The starting design is a 72-residue minibinder whose third and fourth helices lie against strands and an adjoining loop of the gammaproteobacterial bifunctional 3-hydroxydecanoyl-ACP dehydratase/trans-2-decenoyl-ACP isomerase. All structures and binding effects described here are computed, not measured.

Target: MKTLDVIEDMPVQALLDHFSAQGIEIKLPVDELGIIQHIRHLDVNGGKNGKGEVVTEMAIDENAWFFRCHFPGDPIMPGCLGIEGMWQSIGAILAAKGHHGKLRALGIGEVKFFGEVRPNAKTVSFKISIDRSLKNKQMVIAVASGSVEVDGEEIYRAEKLKVGVLFD

Starting design: MTKEEKEEVIDEILSYVKDAFSEEELKKIKKALKEELDDESIELLLELVQDYKDDEDAMEFIEKMLYGYLNN

Structure prediction before any mutation:
């Protein structure tokens, strides 16, 4: 059992546990850098190109570590954590597609920031569509389009997000 | 792509990394790219090398990926 083709409403930890029960360790960031918490929708054949789509979420905690330091007196989530959430979401769909191993963020072509996440927000969602991929015996590289929403309003848009998986 | 066009694209890809591999290694990589990758994957690889061509560290990552075709 190496893939999960469709997911509706699953905690990210449940995805990890599913593969761990099969002896497969999916290596997503944890603790403070575990940005994605919940998978609202994932379909390995979905998206505009039929190569995969995923929607993940993070609940906002007004006491999150980044609000204290970024910035004192003007708390907002750093935009780079939105990019990290998009990269982690690509990692999740690559794992669901059966690509298992070490995750590497490889780049981003363009990102536009036109909104912010403040402490009174409730949820941030990360939406990914896989555009292209390339693989050999040792790795896969995926290129994706993405967006970030806070409480249903789009705040970031990204093109050519690149993530690799180095197979175990 | 035609077979001829695919081979031309592969030759262009390898021109960006020719100093990283021996002639024998390039022959093996070329054979593997022709046999293992579909047209979409070849086009993505060309895009990656063109995007990274002026960044030595980024090109090292591409070279590592290509080196994977030399290991069985």
């Amino acid at each position: 059992m190496k893939t999960l083709d469709v997911i509706e409403d699953m905690p990210v930890q449940a995805l990890l546990d599913h593969f761990s029960a099969q002896g497969i360790e999916i290596k997503l960031p944890v603790d403070e850098l575990g940005i994605i918490q919940h998978i609202r929708h994932l379909d390995v054949n979905g998206g505009k190109n039929g190569k995969g789509e995923v929607v993940t979420e993070m609940a906002i905690d007004e006491n999150a570590w980044f609000f204290r330091c970024h910035f004192p007196g003007d708390p907002i989530m750093p935009g780079c954590l939105g990019i990290e959430g998009m990269w982690q979401s690509i990692g999740a769909i690559l794992a669901a597609k059966g690509h298992h191993g070490k995750l590497r963020a490889l780049g981003i072509g363009e990102v536009k920031f036109f909104g912010e996440v403040r402490p009174n927000a409730k949820t941030v969602s990360f939406k990914i569509s896989i555009d292209r991929s390339l693989k050999n015996k040792q790795m896969v590289i995926a290129v994706a389009s993405g967006s970030v929403e806070v409480d249903g309003e789009e705040i970031y848009r990204a093109e050519k997000l690149k993530v690799g998986v180095l197979f175990d | 792509m035609t077979k001829e066009e695919k081979e031309e694209v592969i030759d262009e890809i390898l021109s960006y990394v020719k100093d990283a591999f021996s002639e024998e290694e390039l022959k093996k990589i070329k054979k593997a790219l022709k046999e293992e990758l579909d047209d979409e994957s070849i086009e993505l690889l060309l895009e990656l090398v063109q995007d990274y061509k002026d960044d030595e560290d980024a090109m090292e990552f591409i070279e590592k990926m290509l080196y994977g075709y030399l290991n069985n």

Binder Leu44, Leu45, Leu48 and Met65 cover a hydrophobic patch around target Leu134 and Ile141, while binder Phe61 and Tyr52 meet target Leu106. Below, residues numbered up to 72 are the binder's and those above 100 the target's. Each round modifies the working design, the best so far.

Round 1 introduces Ser41→Gln/Leu48→Gln, and the variant is predicted to bind about as well as the starting design. Gln41 still rests on Leu134. Gln48 gives up Ile141 but hydrogen-bonds to Lys162, which also gains a salt bridge from Asp51. Polar gains may offset the lost packing. Neither mutation is kept.

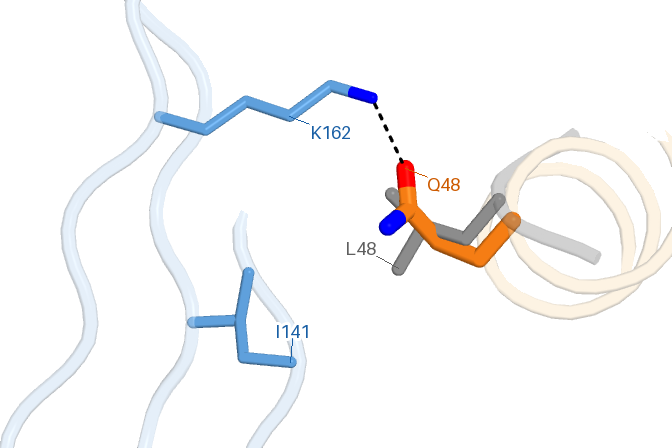
Leu48→Gln beside target Ile141 and Lys162, with the old side chain gray, the new one orange and target residues blue. Only one of the repeated predictions is pictured each time, with dashes for its possible hydrogen bonds; the discussion ignores those that don't recur across predictions.

In round 2, Leu45→Met/Asn71→His is expected to yield an equally good binder. Methionine, similarly hydrophobic, takes over the contact with Leu134, and neither residue at 71 engages the target steadily. The Asp51–Lys162 bridge appears again, but the working design is unchanged.

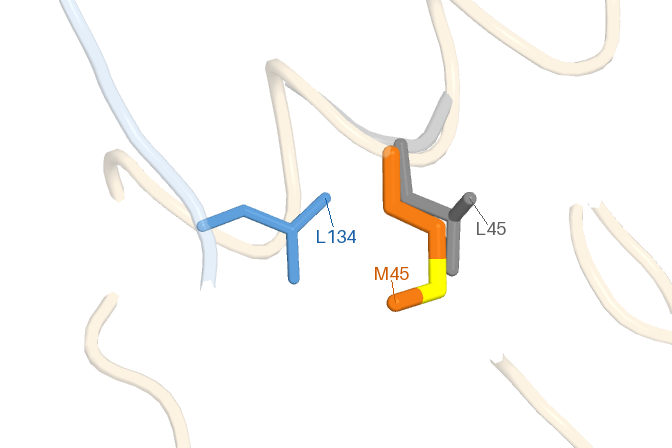
Leu45→Met beside target Leu134.

Round 3 tests Glu47→Tyr, and computed affinity stays about level. Salt bridges to Arg132 and Lys160 give way to ring packing on Lys162, which again pairs with Asp51. The original bridges thus seem replaceable. Glu47 remains.

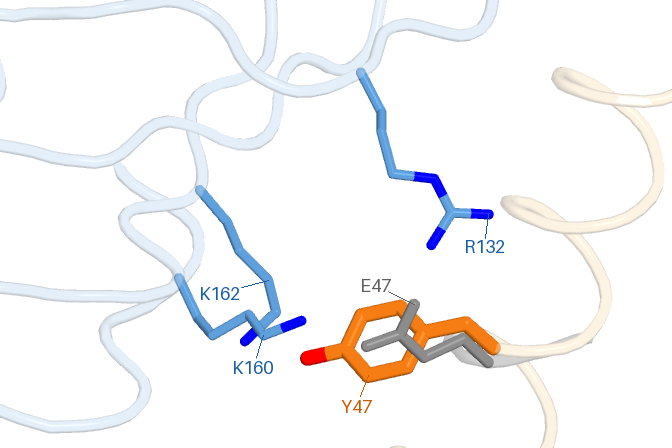
Glu47→Tyr with target Arg132, Lys160 and Lys162.

With Leu70→Ala in round 4, the modelled hold on the target tightens greatly. Neither side chain makes steady target contact, so the effect is presumably indirect, perhaps through how helix 4 settles. Met65 now reaches Val140 and Tyr69 hydrogen-bonds to the Lys135 backbone, although Glu47 releases Lys160. This becomes the working design.

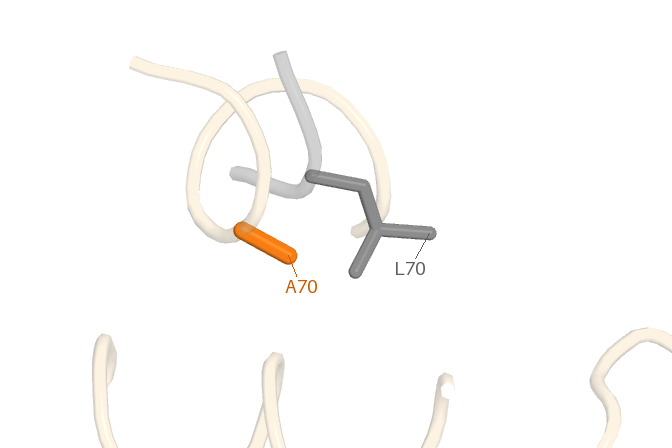
Leu70→Ala, with the old binder laid onto the new pose and no target residue close enough to draw.

Round 5 makes Met65→Ala, giving a much weaker predicted binder. Methionine covers Leu134, Met139, Val140 and Ile141; alanine retains only Met139 and the backbone hydrogen bond to Asn136. The hydrophobic patch is probably left underfilled, and a new Glu40–Arg132 salt bridge does not compensate. The mutation is discarded.

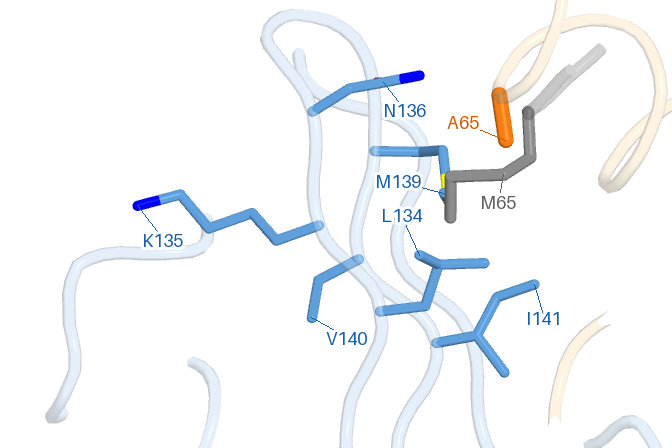
Met65→Ala against target Leu134, Asn136, Met139, Val140 and Ile141.

In round 6, Ser41→Glu/Met65→Leu is predicted to be a stronger binder than the working design. Glu41 lies against Leu134, which serine by now only grazes. Leu65 drops Val140 and Ile141 but preserves Leu134, Met139 and the Asn136 bond. Glutamate's reach or leucine's lower flexibility could be responsible. Both are carried forward.

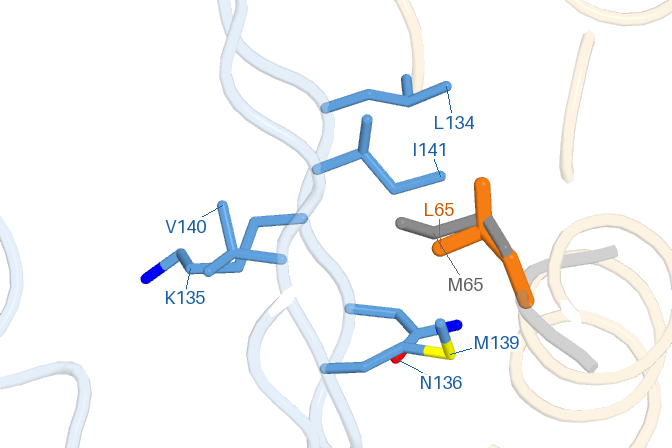
Met65→Leu against target Leu134, Asn136, Met139, Val140 and Ile141.

Round 7 tries Glu41→Tyr, and expected affinity falls sharply. Glutamate packs on Leu134, but the variant cannot be placed reliably, so its contacts are unknown. A rigid ring may be too bulky where serine, glutamine and glutamate all fit. Glu41 stays.

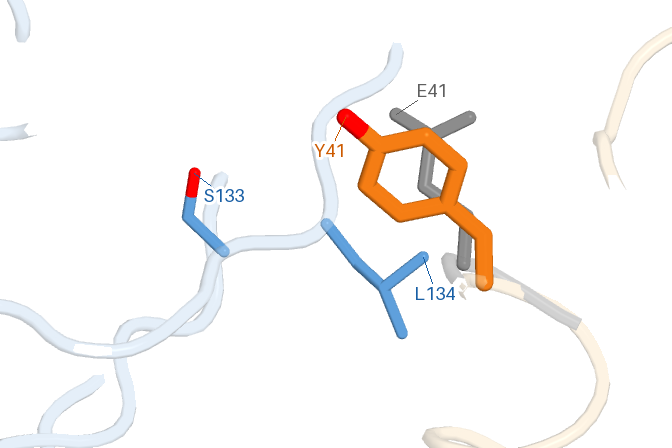
Glu41→Tyr near target Ser133 and Leu134.

With Glu47→Trp/Lys64→Leu in round 8, the predicted hold loosens greatly. Trp47 exchanges the Arg132 salt bridge for packing on Lys160 and Lys162, Leu64 hardly reaches Lys64's partner Met139, and Leu44 loses Val143. Since Tyr47 was tolerated, the missing bridge alone is an unlikely cause. Both mutations are dropped.

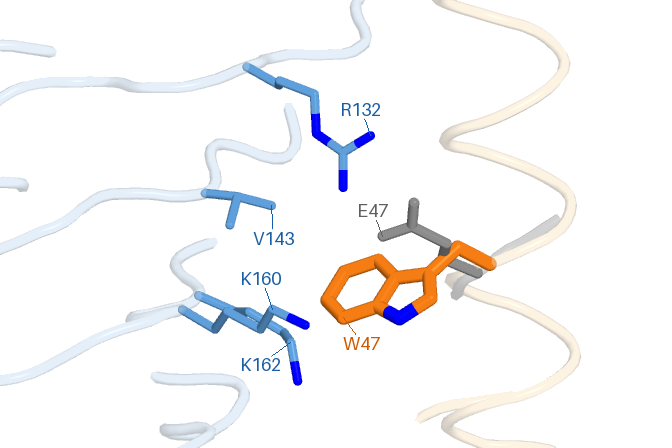
Glu47→Trp among target Arg132, Val143, Lys160 and Lys162.

Round 9 introduces Glu43→Asp/Asp51→Glu, producing a stronger predicted binder. Position 43 only brushes Arg132 either way, and position 51 keeps its bridge to Lys162, while Glu40 gains one to Arg132. Adjusting the acids' lengths may improve their fit to this basic edge. The pair joins the working design.

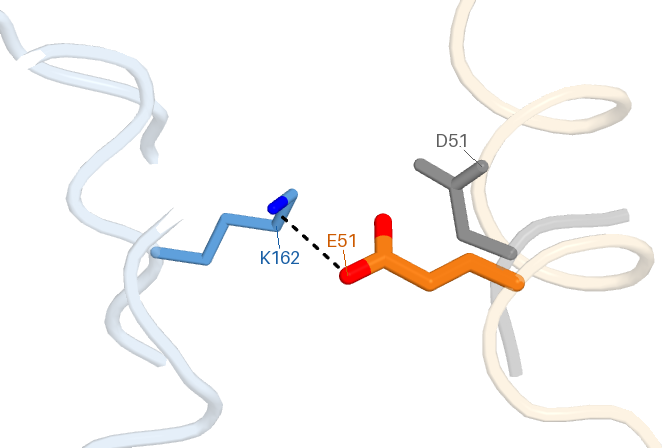
Asp51→Glu beside target Lys162.

In round 10, Leu65→Phe is predicted to bind more weakly than the working design. The ring adds contacts with Lys135 and Ile141, but Tyr69 loses its packing and hydrogen bond with Lys135, and the Glu40–Arg132 bridge breaks. Given the alanine result, the site seems to suit a medium-sized side chain. Leu65 is retained.

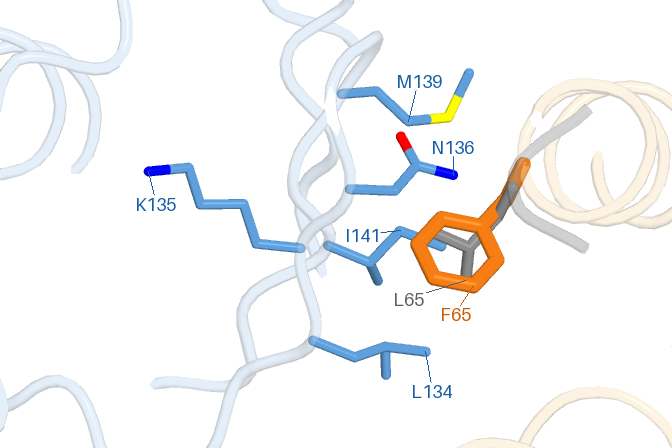
Leu65→Phe against target Leu134, Lys135, Asn136, Met139 and Ile141.

Round 11 tests Leu45→Val/Phe61→Pro, and computed affinity drops. Val45 still meets Leu134, but Pro61 keeps only Leu106 from a footprint that included Arg104, Met139, Ile141, Gly164 and Leu166. Leu48 and Tyr52 also lose packing. Proline may distort helix 4, though valine could contribute too. Neither is kept.

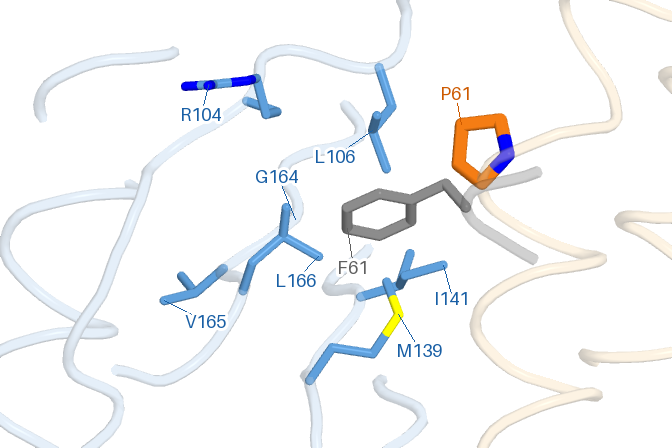
Phe61→Pro facing target Arg104, Leu106, Met139, Ile141 and Leu166.

With Asn72→Ser in round 12, the modelled hold is essentially unchanged. The terminal residue trades packing on Lys137 for a glancing contact with Gln138, suggesting that this loop contact matters little. The working design stands.

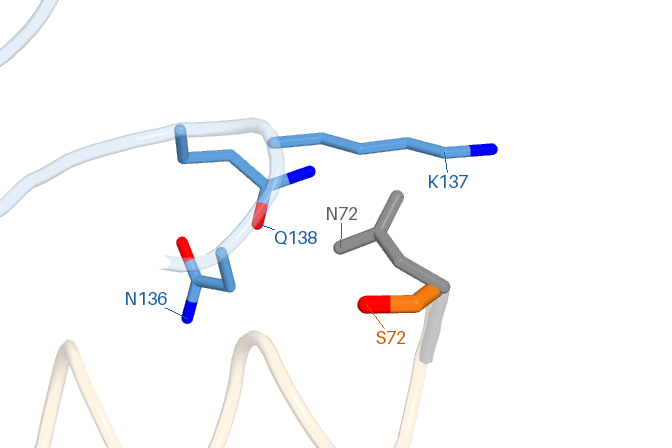
Asn72→Ser near target Asn136, Lys137 and Gln138.

Round 13 combines Tyr52→Phe/Phe61→Ile/Asn72→Gln into a stronger predicted binder. Phe52 forfeits the hydrogen bond to the Leu106 backbone but still packs on Leu106 and Lys162. Ile61 touches just Arg104 and Leu106, Gln72 keeps Lys137, and Glu51 adds packing on Lys162. These mostly reduced contacts do not explain the gain. All three are carried forward.

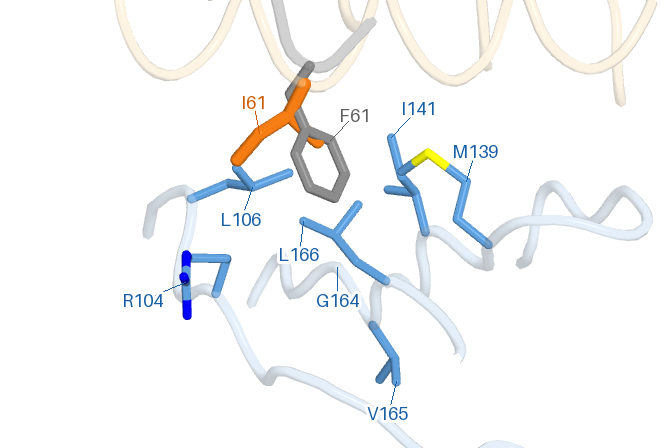
Phe61→Ile facing target Arg104, Leu106, Met139, Ile141 and Leu166.

In round 14, Gly68→Ala is expected to be a far weaker binder than the working design. Glycine skims Asn136 and Gln138, whereas the added methyl group packs against Gln138. Tyr69 loses its packing on Lys135 and Glu40 its bridge to Arg132, suggesting that even this small addition displaces the helix from the loop. Gly68 stays.

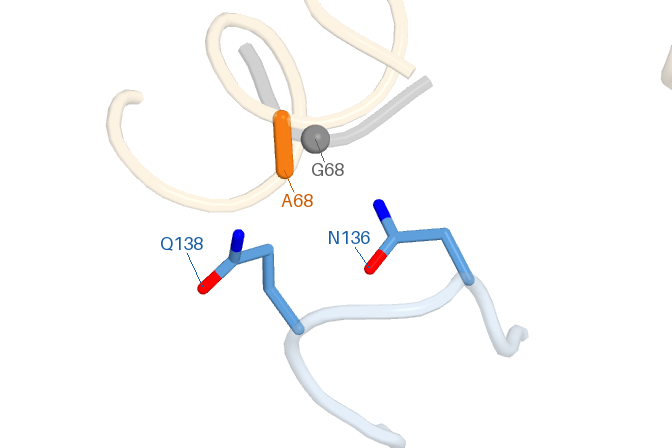
Gly68→Ala beside target Asn136 and Gln138.

Round 15 tries Leu44→Gln/Tyr69→Asp, and expected affinity is much lower. No trustworthy pose emerges. The pair removes a leucine seated among Arg132, Ser133, Leu134 and Val143, and a ring lying on Lys135 and Asn136. Losing nonpolar surface at either site could account for the result. Both mutations are rejected.

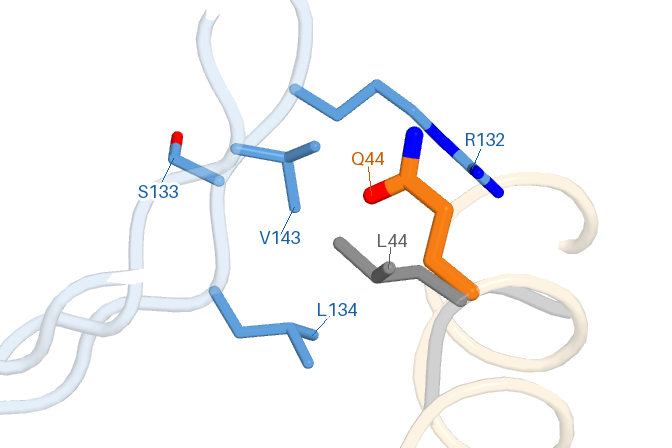
Leu44→Gln with target Arg132, Ser133, Leu134 and Val143, the variant laid onto the earlier design's pose.

With Phe52→Leu/Ala58→Gln/Gln72→Glu in round 16, the predicted hold loosens. Gln58 and Glu72 add hydrogen bonds to the backbones of Leu106 and Lys137, respectively. However, Leu52 leaves Lys162 and scarcely meets Leu106, Ile61 loses Leu106, and the Glu40–Arg132 bridge opens. The new bonds apparently cannot repay these losses, and the variant is set aside.

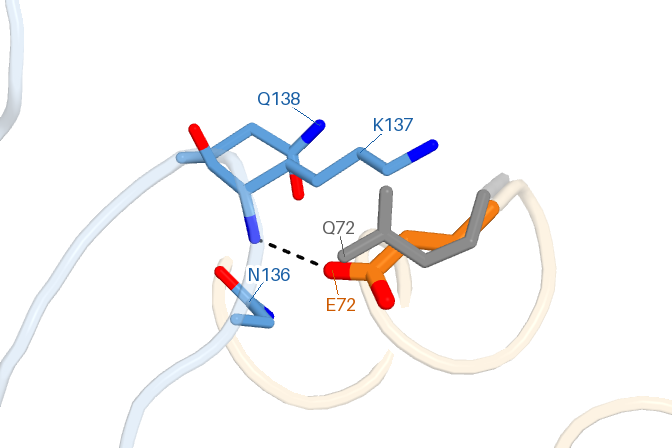
Gln72→Glu near target Asn136, Lys137 and Gln138.

Round 17 introduces Glu41→Ser/Leu44→Met/Ile61→Phe, giving a much weaker predicted binder. Ser41 makes only faint contact with Leu134, Met44 swaps Val143 for Ile141, and Glu40 releases Arg132. Phe61 regains its broad footprint, so more contact is again no guarantee. The three effects cannot be separated, and none of the mutations is kept.

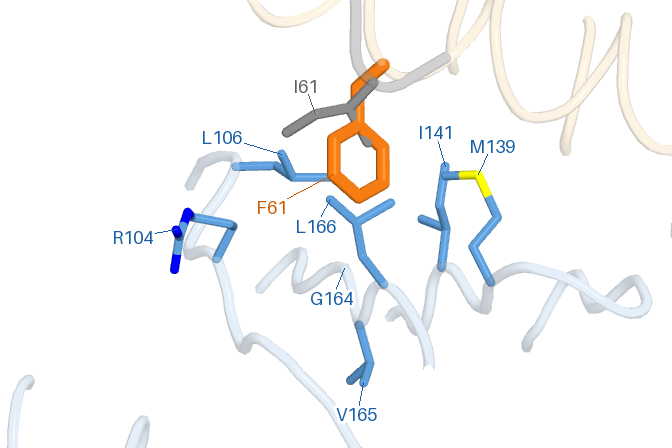
Ile61→Phe facing target Arg104, Leu106, Met139, Ile141 and Leu166.

The best design overall is that of round 13, which has a confidently modelled interface and is predicted to bind far better than the start. It carries Ser41→Glu/Glu43→Asp/Asp51→Glu/Tyr52→Phe/Phe61→Ile/Met65→Leu/Leu70→Ala/Asn72→Gln.

Final design: MTKEEKEEVIDEILSYVKDAFSEEELKKIKKALKEELDDEEIDLLLELVQEFKDDEDAMEIIEKLLYGYANQ

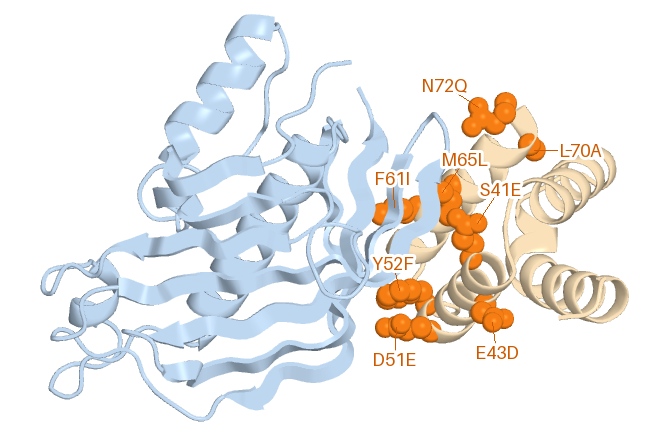
The final complex, with the target pale blue, the binder pale orange and side chains that differ from the start as orange spheres.

For this target, the predictions favor medium-sized aliphatic side chains over the patch formed by Leu134, Met139, Ile141 and Val143, supplied by binder Leu44, Leu45, Leu48 and Leu65. They favor Phe52 and Ile61 around target Leu106, and acids at binder positions 40, 41, 47 and 51, near the basic edge of Arg132 and Lys162. Many of these preferences rest on combined mutations, and positions 45, 47 and 48 tolerate some substitution. Along the target's Asn136 loop, the preferred arrangement is Gly68 for close approach, Tyr69 against Lys135, and alanine rather than leucine at 70, off the interface.

The single mutations argue against tyrosine at 41, alanine or phenylalanine at 65, and even a methyl group at 68. Proline at 61, tryptophan at 47 and polar replacements at 44 and 69 are also suspect, though tested only in combination. Added contacts are a poor guide when they come at the expense of existing ones.